# Designing a nanobody against a Gemmatimonadota four-helix bundle

The target is a four-helix bundle protein from a Gemmatimonadota bacterium, and the sequence used may be a single domain of it.

Target sequence: MPSYERFAAWKRSYELVLALYDATDEFPKNELYGLTSQTRRAGFSVVANIAEGSAKRGGREFARYLDIALGSLTEIEVALRLARDRGYVTNERWAELERLRNHAGVLTWRLYRAIRDGRRDQ

The binder is a nanobody of 125 residues, numbered sequentially along the chain rather than by an antibody scheme.

Starting design: EVQLVESGGGLVQPGGSLRLSCAASGFKNNSGLMAWFRQAPGKEREGVSGISPVLGDTYYADSVKGRFTISSDNAKNTVYLQMNSLRPEDTAVYYCARTRYYIGETLDPSKYAYWGKGTLVTVSS

The predicted pose of the binder on its target:
Amino acid sequence: MPSYERFAAWKRSYELVLALYDATDEFPKNELYGLTSQTRRAGFSVVANIAEGSAKRGGREFARYLDIALGSLTEIEVALRLARDRGYVTNERWAELERLRNHAGVLTWRLYRAIRDGRRDQ
Amino acid sequence: EVQLVESGGGLVQPGGSLRLSCAASGFKNNSGLMAWFRQAPGKEREGVSGISPVLGDTYYADSVKGRFTISSDNAKNTVYLQMNSLRPEDTAVYYCARTRYYIGETLDPSKYAYWGKGTLVTVSS
């Protein structure tokens, strides 16, 4: 199995990305190259950066990639807020997606802290 | 049309085993959670076990942990529940259910949008 799958941050982020693809399938067609594309790109950026960072030598590089992933998670928060305010998702669906995003964010932030402080090197 | 069809229920003696199957068809993708619920006479429906077919993560109610194993065969769009060391209190109608899309692991039946008709499991001497 790929080494990045051992991280809860990666697994919860991957589930978030799948949920974002499902949700953005329901966006209006005129958003295909707009909010749909932007949301999916931000989602992919999270999982890609965690995976790429986990393959780097040393915790300093891994932390740098995790910081990028955290930025993309914030971008997703904004995208979800906009989708809700535009009526593309219901309040209930928005709350479910935001819960997934926050869970992925908490785990990614904890991993970032552990790596930055040198504790992840067990 | 989306469909969930359970099979494998029956009568078994305490300590015995059964394997339930749930065949899913008509769904656009396999990202939704799949789970087993059960309802005994006079009781509320309760969660038994669930699985994320995409990543293979599994979760269990405390009452079945160690005795039941959920698994999936994604090529057949089928989820299984291997029930070992069965007890009389496991007697119930067992339902297969699926969420509309991925929503985080849960055994809350109100979160599941699609339901099978159920299969009866009776554990009795």

The site is a helical surface where the target's Tyr14, Leu18 and Leu100 lie among charged residues, including Lys11, Arg12, Glu15, Asp22 and Arg93. The nanobody reaches it with its three binding loops, CDR1, CDR2 and CDR3.

All structures and outcomes here come from computational predictions assessed at the interface, not from measurements. Each design adds mutations to the current lead, the best binder so far, and is compared with it.

## Design 1: Asp57Phe + Tyr101Gly

Asp57Phe + Tyr101Gly is predicted to bind worse than the starting design, which remains the lead. In CDR2, Asp57 forms salt bridges with the target's Lys11 and Arg12. In CDR3, Tyr101 rests against target Asp22 and Arg93. The mutations remove a charge and a ring, and either could matter, but the variant cannot be placed reliably on the target.

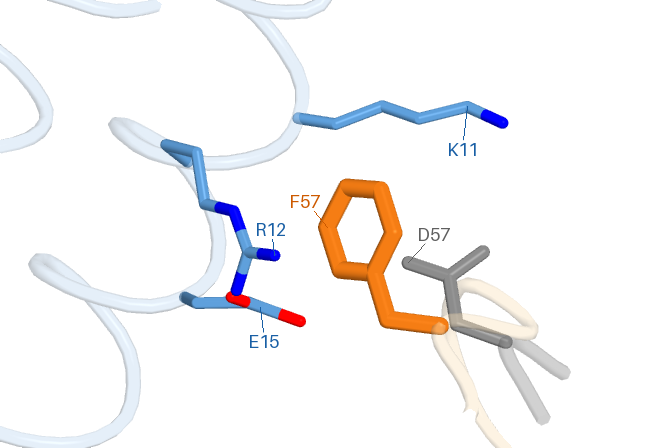
Asp57Phe beside target Lys11, Arg12 and Glu15, with the old side chain gray, the new one orange and target residues blue. Each close-up shows one of several predicted models, with close polar atoms joined by dashes; the text counts only contacts that most of the models share.

## Design 2: Asn29Tyr + Asp57Phe

With Asn29Tyr + Asp57Phe, the modelled interaction gets much weaker. Asn29, in CDR1, only grazes target Asp22, so it has little to lose, while Phe57 again cannot form salt bridges. The binding geometry is too uncertain to show what either ring does.

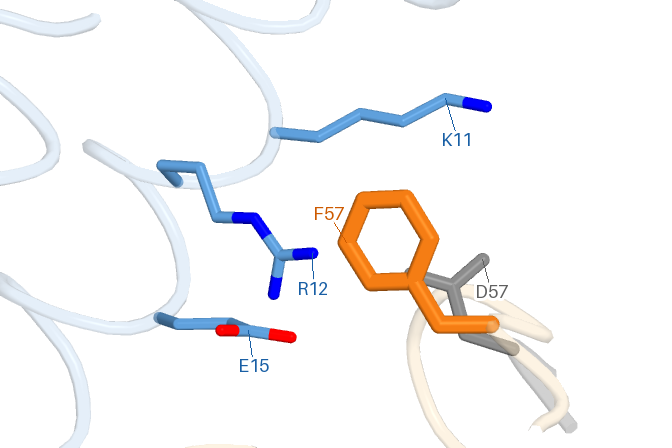
Asp57Phe near target Lys11, Arg12 and Glu15.

## Design 3: Leu55Ala + Tyr102Glu

Leu55Ala + Tyr102Glu brings a large predicted loss. In CDR2, Leu55 lies against target Lys11, Tyr14 and Glu15. In CDR3, Tyr102 hydrogen-bonds to target Glu15 and touches Leu100. Alanine would cover less surface and glutamate could repel Glu15, though no dependable model of the complex emerges to confirm this.

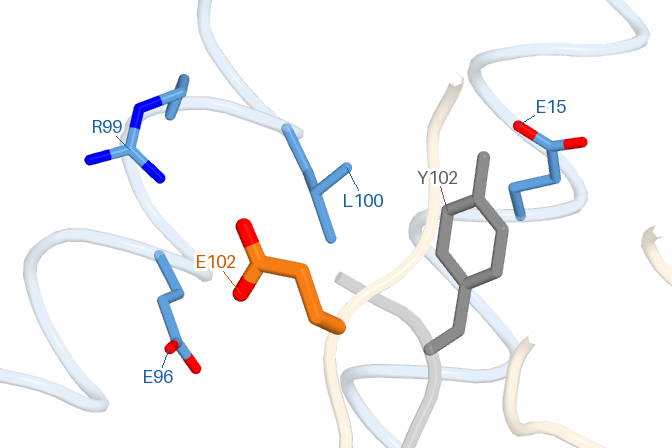
Tyr102Glu, overlaid on the earlier design's pose, with target Glu15, Glu96, Arg99 and Leu100.

## Design 4: Gly32Ala + Asp57Phe

Gly32Ala + Asp57Phe is expected to reduce affinity. Position 32, in CDR1, makes no lasting contact with either residue. Phe57 lies against target Lys11, Arg12 and Glu15, without aspartate's salt bridges. Binder Glu105 picks up target Arg12 and the Tyr102 backbone bonds to target Arg93, but these apparently do not compensate.

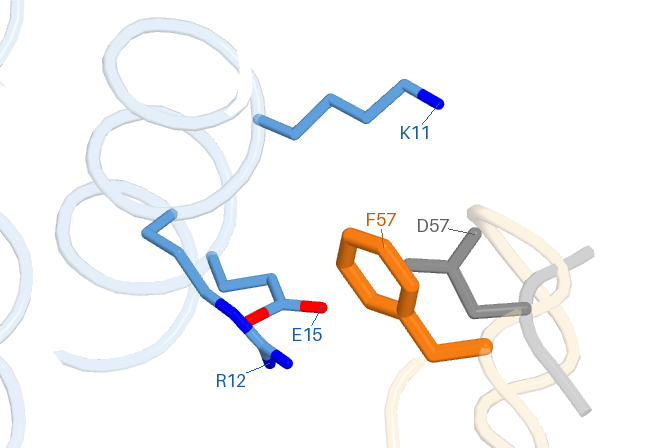
Asp57Phe shown with target Lys11, Arg12 and Glu15.

## Design 5: Ser31Tyr + Leu55Phe

Ser31Tyr + Leu55Phe is predicted to bind more tightly and becomes the current lead. In CDR1, Tyr31 keeps serine's contact with target Leu18 and hydrogen bond to Asp22, and now also presses against Asp22. Phe55 retains leucine's partners and reaches target Trp10. The larger rings probably bury more surface, outweighing Asp57's lost salt bridge to target Lys11, though their separate shares are unknown.

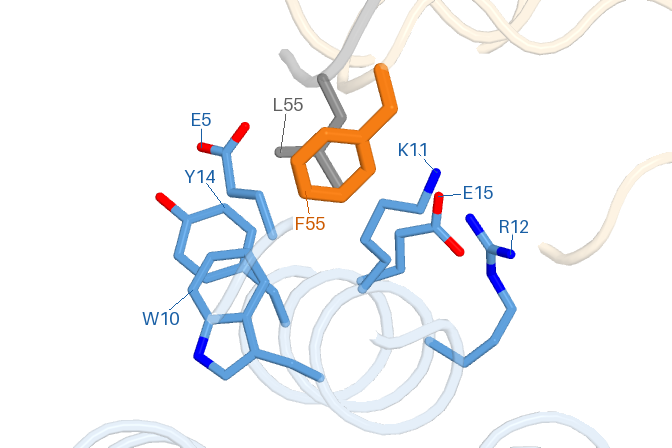
Leu55Phe among target Trp10, Lys11, Tyr14 and Glu15.

## Design 6: Ser52Gly + Tyr102Asn

Ser52Gly + Tyr102Asn gives a predicted loss. Glycine gives up a faint CDR2 contact with target Glu15. Asn102 still touches target Leu100 but loses Glu15 and the backbone hydrogen bond to Asp22 that Tyr102 makes in the current lead. Asp57 regains target Lys11, yet binder Tyr31, Val54 and Tyr101 all lose interactions, suggesting a wider loosening.

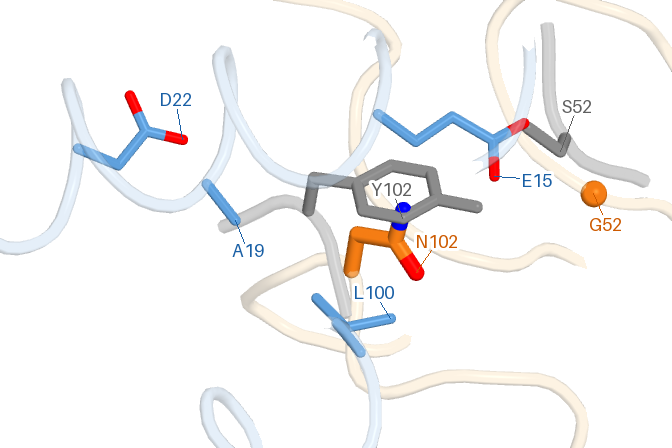
Tyr102Asn and Ser52Gly with target Glu15, Ala19, Asp22 and Leu100.

## Design 7: Tyr102Gln + Ile103Asn

The modelled interaction gets weaker with Tyr102Gln + Ile103Asn. Gln102 keeps the backbone bond to target Asp22 and lies along Glu15, Leu18 and Ala19, giving up Leu100 and the hydrogen bond to Glu15. Next door in CDR3, Asn103 hydrogen-bonds to target Glu96, where isoleucine packed. Either exchange could be responsible.

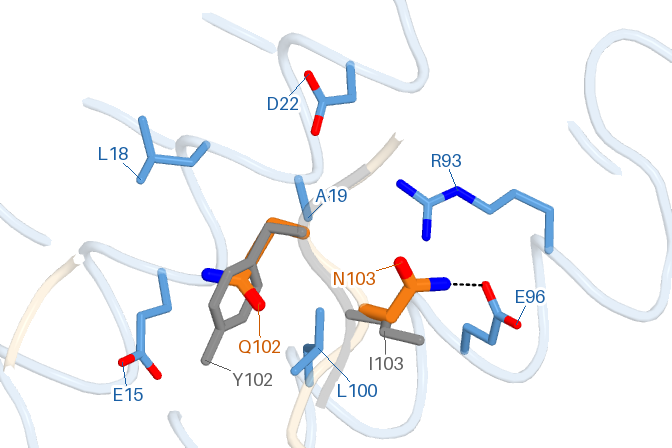
Tyr102Gln and Ile103Asn with target Glu15, Leu18, Ala19, Asp22, Glu96 and Leu100.

## Design 8: Tyr101Arg + Tyr102Arg

Tyr101Arg + Tyr102Arg is predicted to bind far more weakly. Arg102 gains a salt bridge to target Glu15, but Arg101 puts a positive charge beside target Arg93, and binder Val54 slips off target Leu18. Repulsion and lost packing plausibly outweigh the new ion pair. An acidic surface does not welcome arginine everywhere.

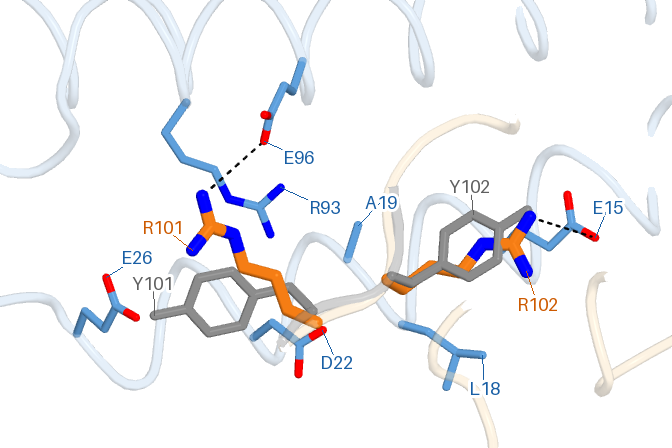
Tyr101Arg and Tyr102Arg near target Glu15, Asp22, Glu26 and Arg93.

## Design 9: Tyr101Phe

Tyr101Phe alone is predicted to bind worse. Both rings rest against target Asp22 and Arg93, so the contacts do not explain the result. Since only a hydroxyl is removed, that polar group presumably suits these charged surroundings.

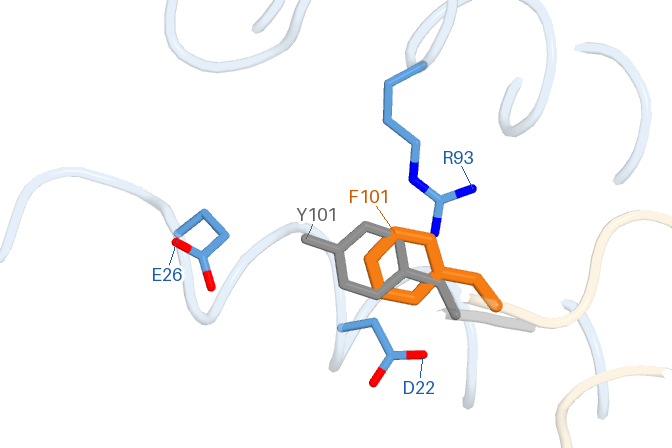
Tyr101Phe beside target Asp22, Glu26 and Arg93.

## Design 10: Tyr101Phe + Ile103Gln

Tyr101Phe + Ile103Gln is also expected to reduce affinity. Phe101 now holds target Asp22 but not Arg93, Gln103 only brushes target Glu96, and binder Lys111 in CDR3 loses its salt bridge to that glutamate. Tyr101Phe is unfavorable by itself, so the cost of glutamine, if any, is unclear.

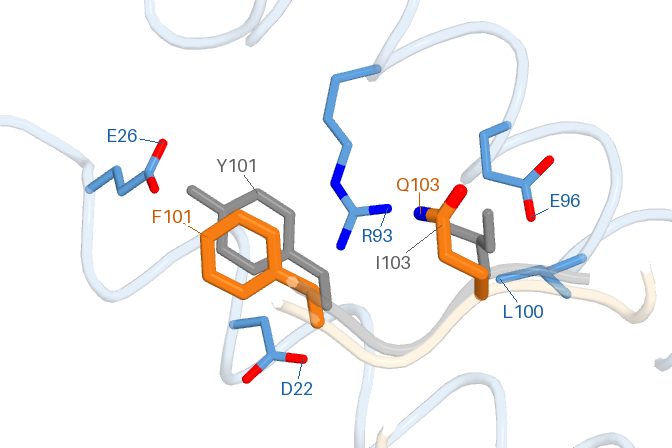
Tyr101Phe and Ile103Gln with target Asp22, Arg93 and Glu96.

## Design 11: Asp57Glu + Ile103Asn

Asp57Glu + Ile103Asn leaves predicted binding about unchanged, and the current lead stays. The longer Glu57 pairs with target Lys11 as well as Arg12, though it remains near the like-charged Glu15. Asn103 makes only glancing contact with target Arg93, Glu96 and Leu100. Both mutations may be neutral, or their effects may cancel.

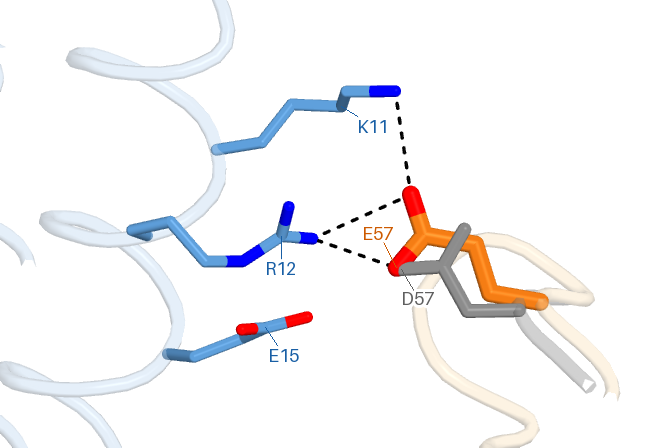
Asp57Glu near target Lys11, Arg12 and Glu15.

## Design 12: Tyr31Phe + Phe55Met

Tyr31Phe + Phe55Met makes the modelled interaction much weaker. Phe31 adds contact with target Ala19 but loses the hydrogen bond to Asp22, and Met55 no longer covers target Glu15. Binder Lys111 also loses its salt bridges to target Glu92 and Glu96. New bonds from Ser52 to target Glu15 and Asp57 to target Lys11 seem insufficient to offset this.

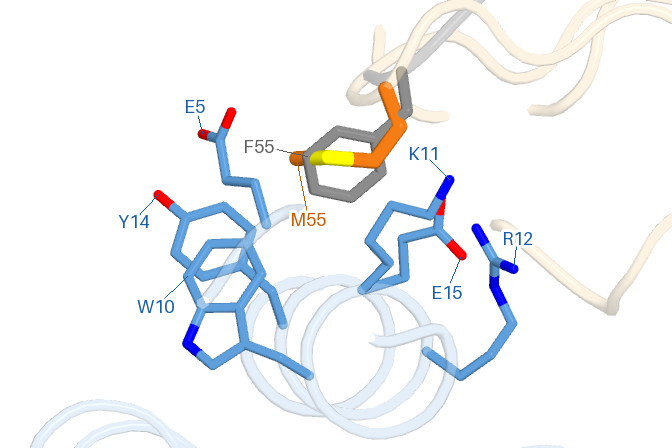
Phe55Met among target Trp10, Lys11, Tyr14 and Glu15.

## Design 13: Asn29Lys

Asn29Lys makes little difference to predicted binding and is not adopted. Asn29 has no stable partner in the current lead, whereas lysine forms salt bridges with target Asp22 and Asp25. Surface ion pairs often yield little, because they compete with water and restrain a flexible side chain, and that may apply here.

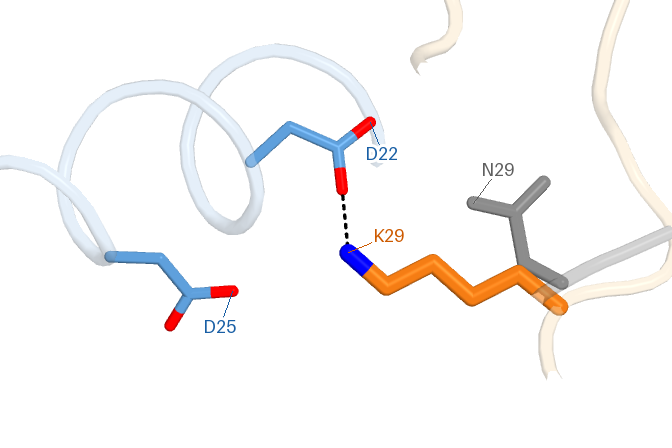
Asn29Lys with target Asp22 and Asp25.

## Design 14: Asn29Lys + Tyr102Gln

Asn29Lys + Tyr102Gln is a predicted gain, and both mutations enter the current lead. Lys29 pairs with target Asp22. Gln102 again trades target Leu100 and the Glu15 hydrogen bond for a position along Glu15, Leu18 and Ala19, keeping its backbone bond to Asp22. Since Lys29 alone changes little, glutamine appears to help in this setting. Design 7 shows that the benefit does not hold in every combination.

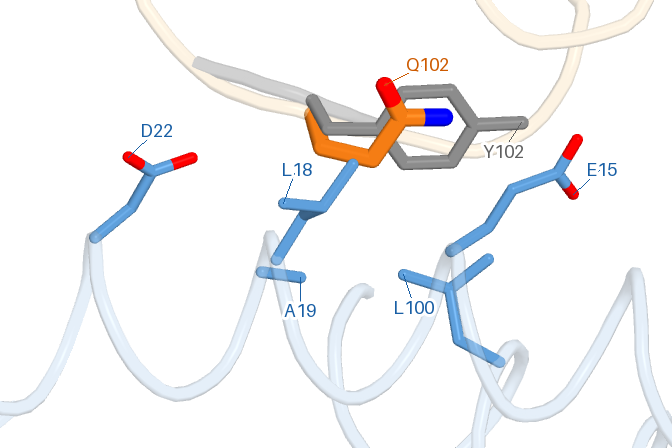
Tyr102Gln with target Glu15, Leu18, Ala19, Asp22 and Leu100.

## Design 15: Ser52Gly + Tyr101Ser

Ser52Gly + Tyr101Ser is expected to reduce affinity sharply. In the current lead, Tyr101 also hydrogen-bonds to target Glu26, a possible clue to design 9. Ser101 bonds to target Arg93 instead and still touches Asp22, but lacks the ring's reach and bulk. Gly52 loses its light touch on target Glu15. Binder Val54 leaves target Leu18 and the Gln102 backbone releases Asp22, suggesting disruption beyond the mutated positions.

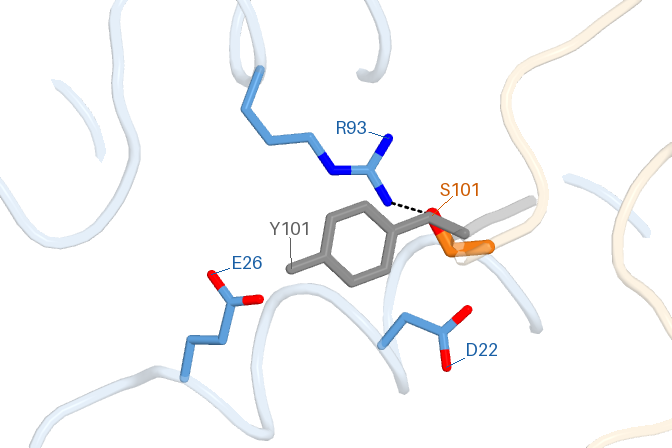
Tyr101Ser beside target Asp22, Glu26 and Arg93.

## Design 16: Tyr31His + Gln102Leu

Tyr31His + Gln102Leu is predicted to bind far worse. His31 keeps the hydrogen bond to target Asp22 but no longer packs against it. Leu102 touches only target Glu15, losing Leu18, Ala19 and the backbone bond to Asp22. Binder Val54 leaves target Leu18 too, while salt bridges shift at Lys29 and Asp57. Poorer coverage around target Leu18 is a likely contributor.

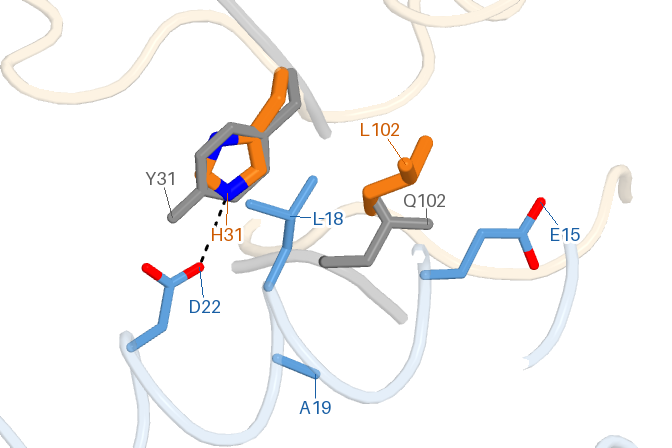
Gln102Leu and Tyr31His with target Glu15, Leu18, Ala19 and Asp22.

## Design 17: Pro53Ile

Pro53Ile is expected to enhance affinity and joins the current lead. Neither residue makes sustained contact with the target, so contacts offer no explanation. Replacing proline may free the CDR2 backbone to seat Val54 and Phe55 better, but that is conjecture.

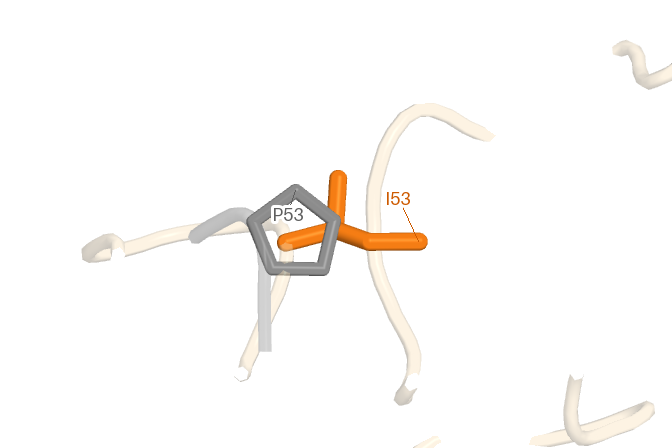
Pro53Ile, with no target residue close enough to be drawn.

## Design 18: Gly104Ser

Gly104Ser produces a large predicted loss and is not kept. Gly104, in CDR3, just skims target Leu100, while serine hydrogen-bonds to target Arg99. An added bond does not account for the loss. Perhaps the loop needs a backbone shape that glycine adopts easily, or has little room for a side chain.

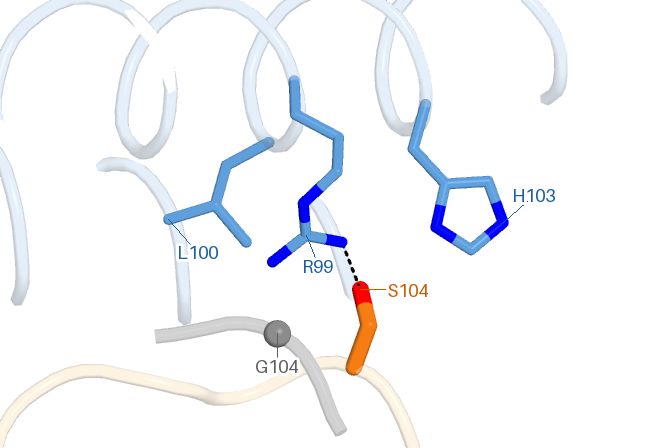
Gly104Ser near target Arg99, Leu100 and His103.

## The best design

Design 17 is the best overall, carrying Asn29Lys + Ser31Tyr + Pro53Ile + Leu55Phe + Tyr102Gln. It is predicted to bind far more tightly than the starting design, with a confidently modelled interface.

Final design: EVQLVESGGGLVQPGGSLRLSCAASGFKKNYGLMAWFRQAPGKEREGVSGISIVFGDTYYADSVKGRFTISSDNAKNTVYLQMNSLRPEDTAVYYCARTRYQIGETLDPSKYAYWGKGTLVTVSS

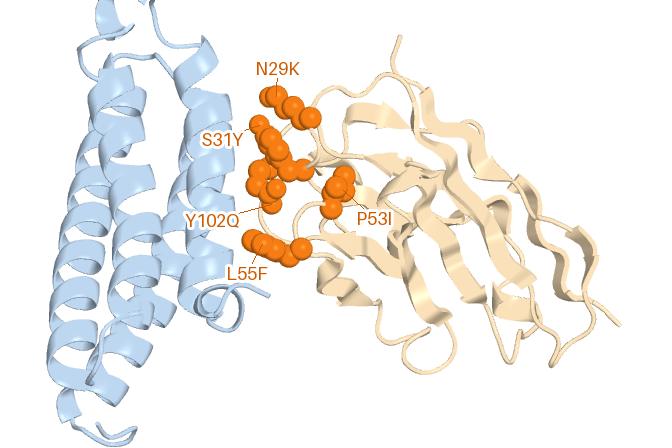
The whole final complex, with the target pale blue, the binder pale orange and side chains that differ from the start as orange spheres.

## What this target wants from a binder

The predictions favor broad coverage of the target helix running from Trp10 to Asp22, with polar groups where charges lie. Binder Phe55 covers target Trp10, Lys11, Tyr14 and Glu15, beside the small hydrophobic Val54 on Tyr14 and Leu18. Tyr31 combines packing on target Leu18 with a hydrogen bond to Asp22. Position 101 prefers tyrosine, whose ring meets target Asp22 and Arg93 and whose hydroxyl reaches Glu26. Glutamine suits position 102 when accompanied by Lys29.

Complementary charges border this patch: an acid at binder position 57 for target Lys11 and Arg12, Lys29 for target Asp22, and Lys111 for target Glu92 and Glu96. Loop shape may matter too, as isoleucine is favored over proline at 53 and glycine over serine at 104.

The clearest mutations to avoid are Tyr101Phe and Gly104Ser, each a predicted loss alone. Phenylalanine at 57, glycine at 52, alanine or methionine at 55, phenylalanine or histidine at 31, and glycine, serine or arginine at 101 also fare poorly, as do glutamate, asparagine, arginine and leucine at 102, though all are tested only in pairs. An extra salt bridge or hydrogen bond does not by itself ensure a predicted gain, especially when existing packing is lost.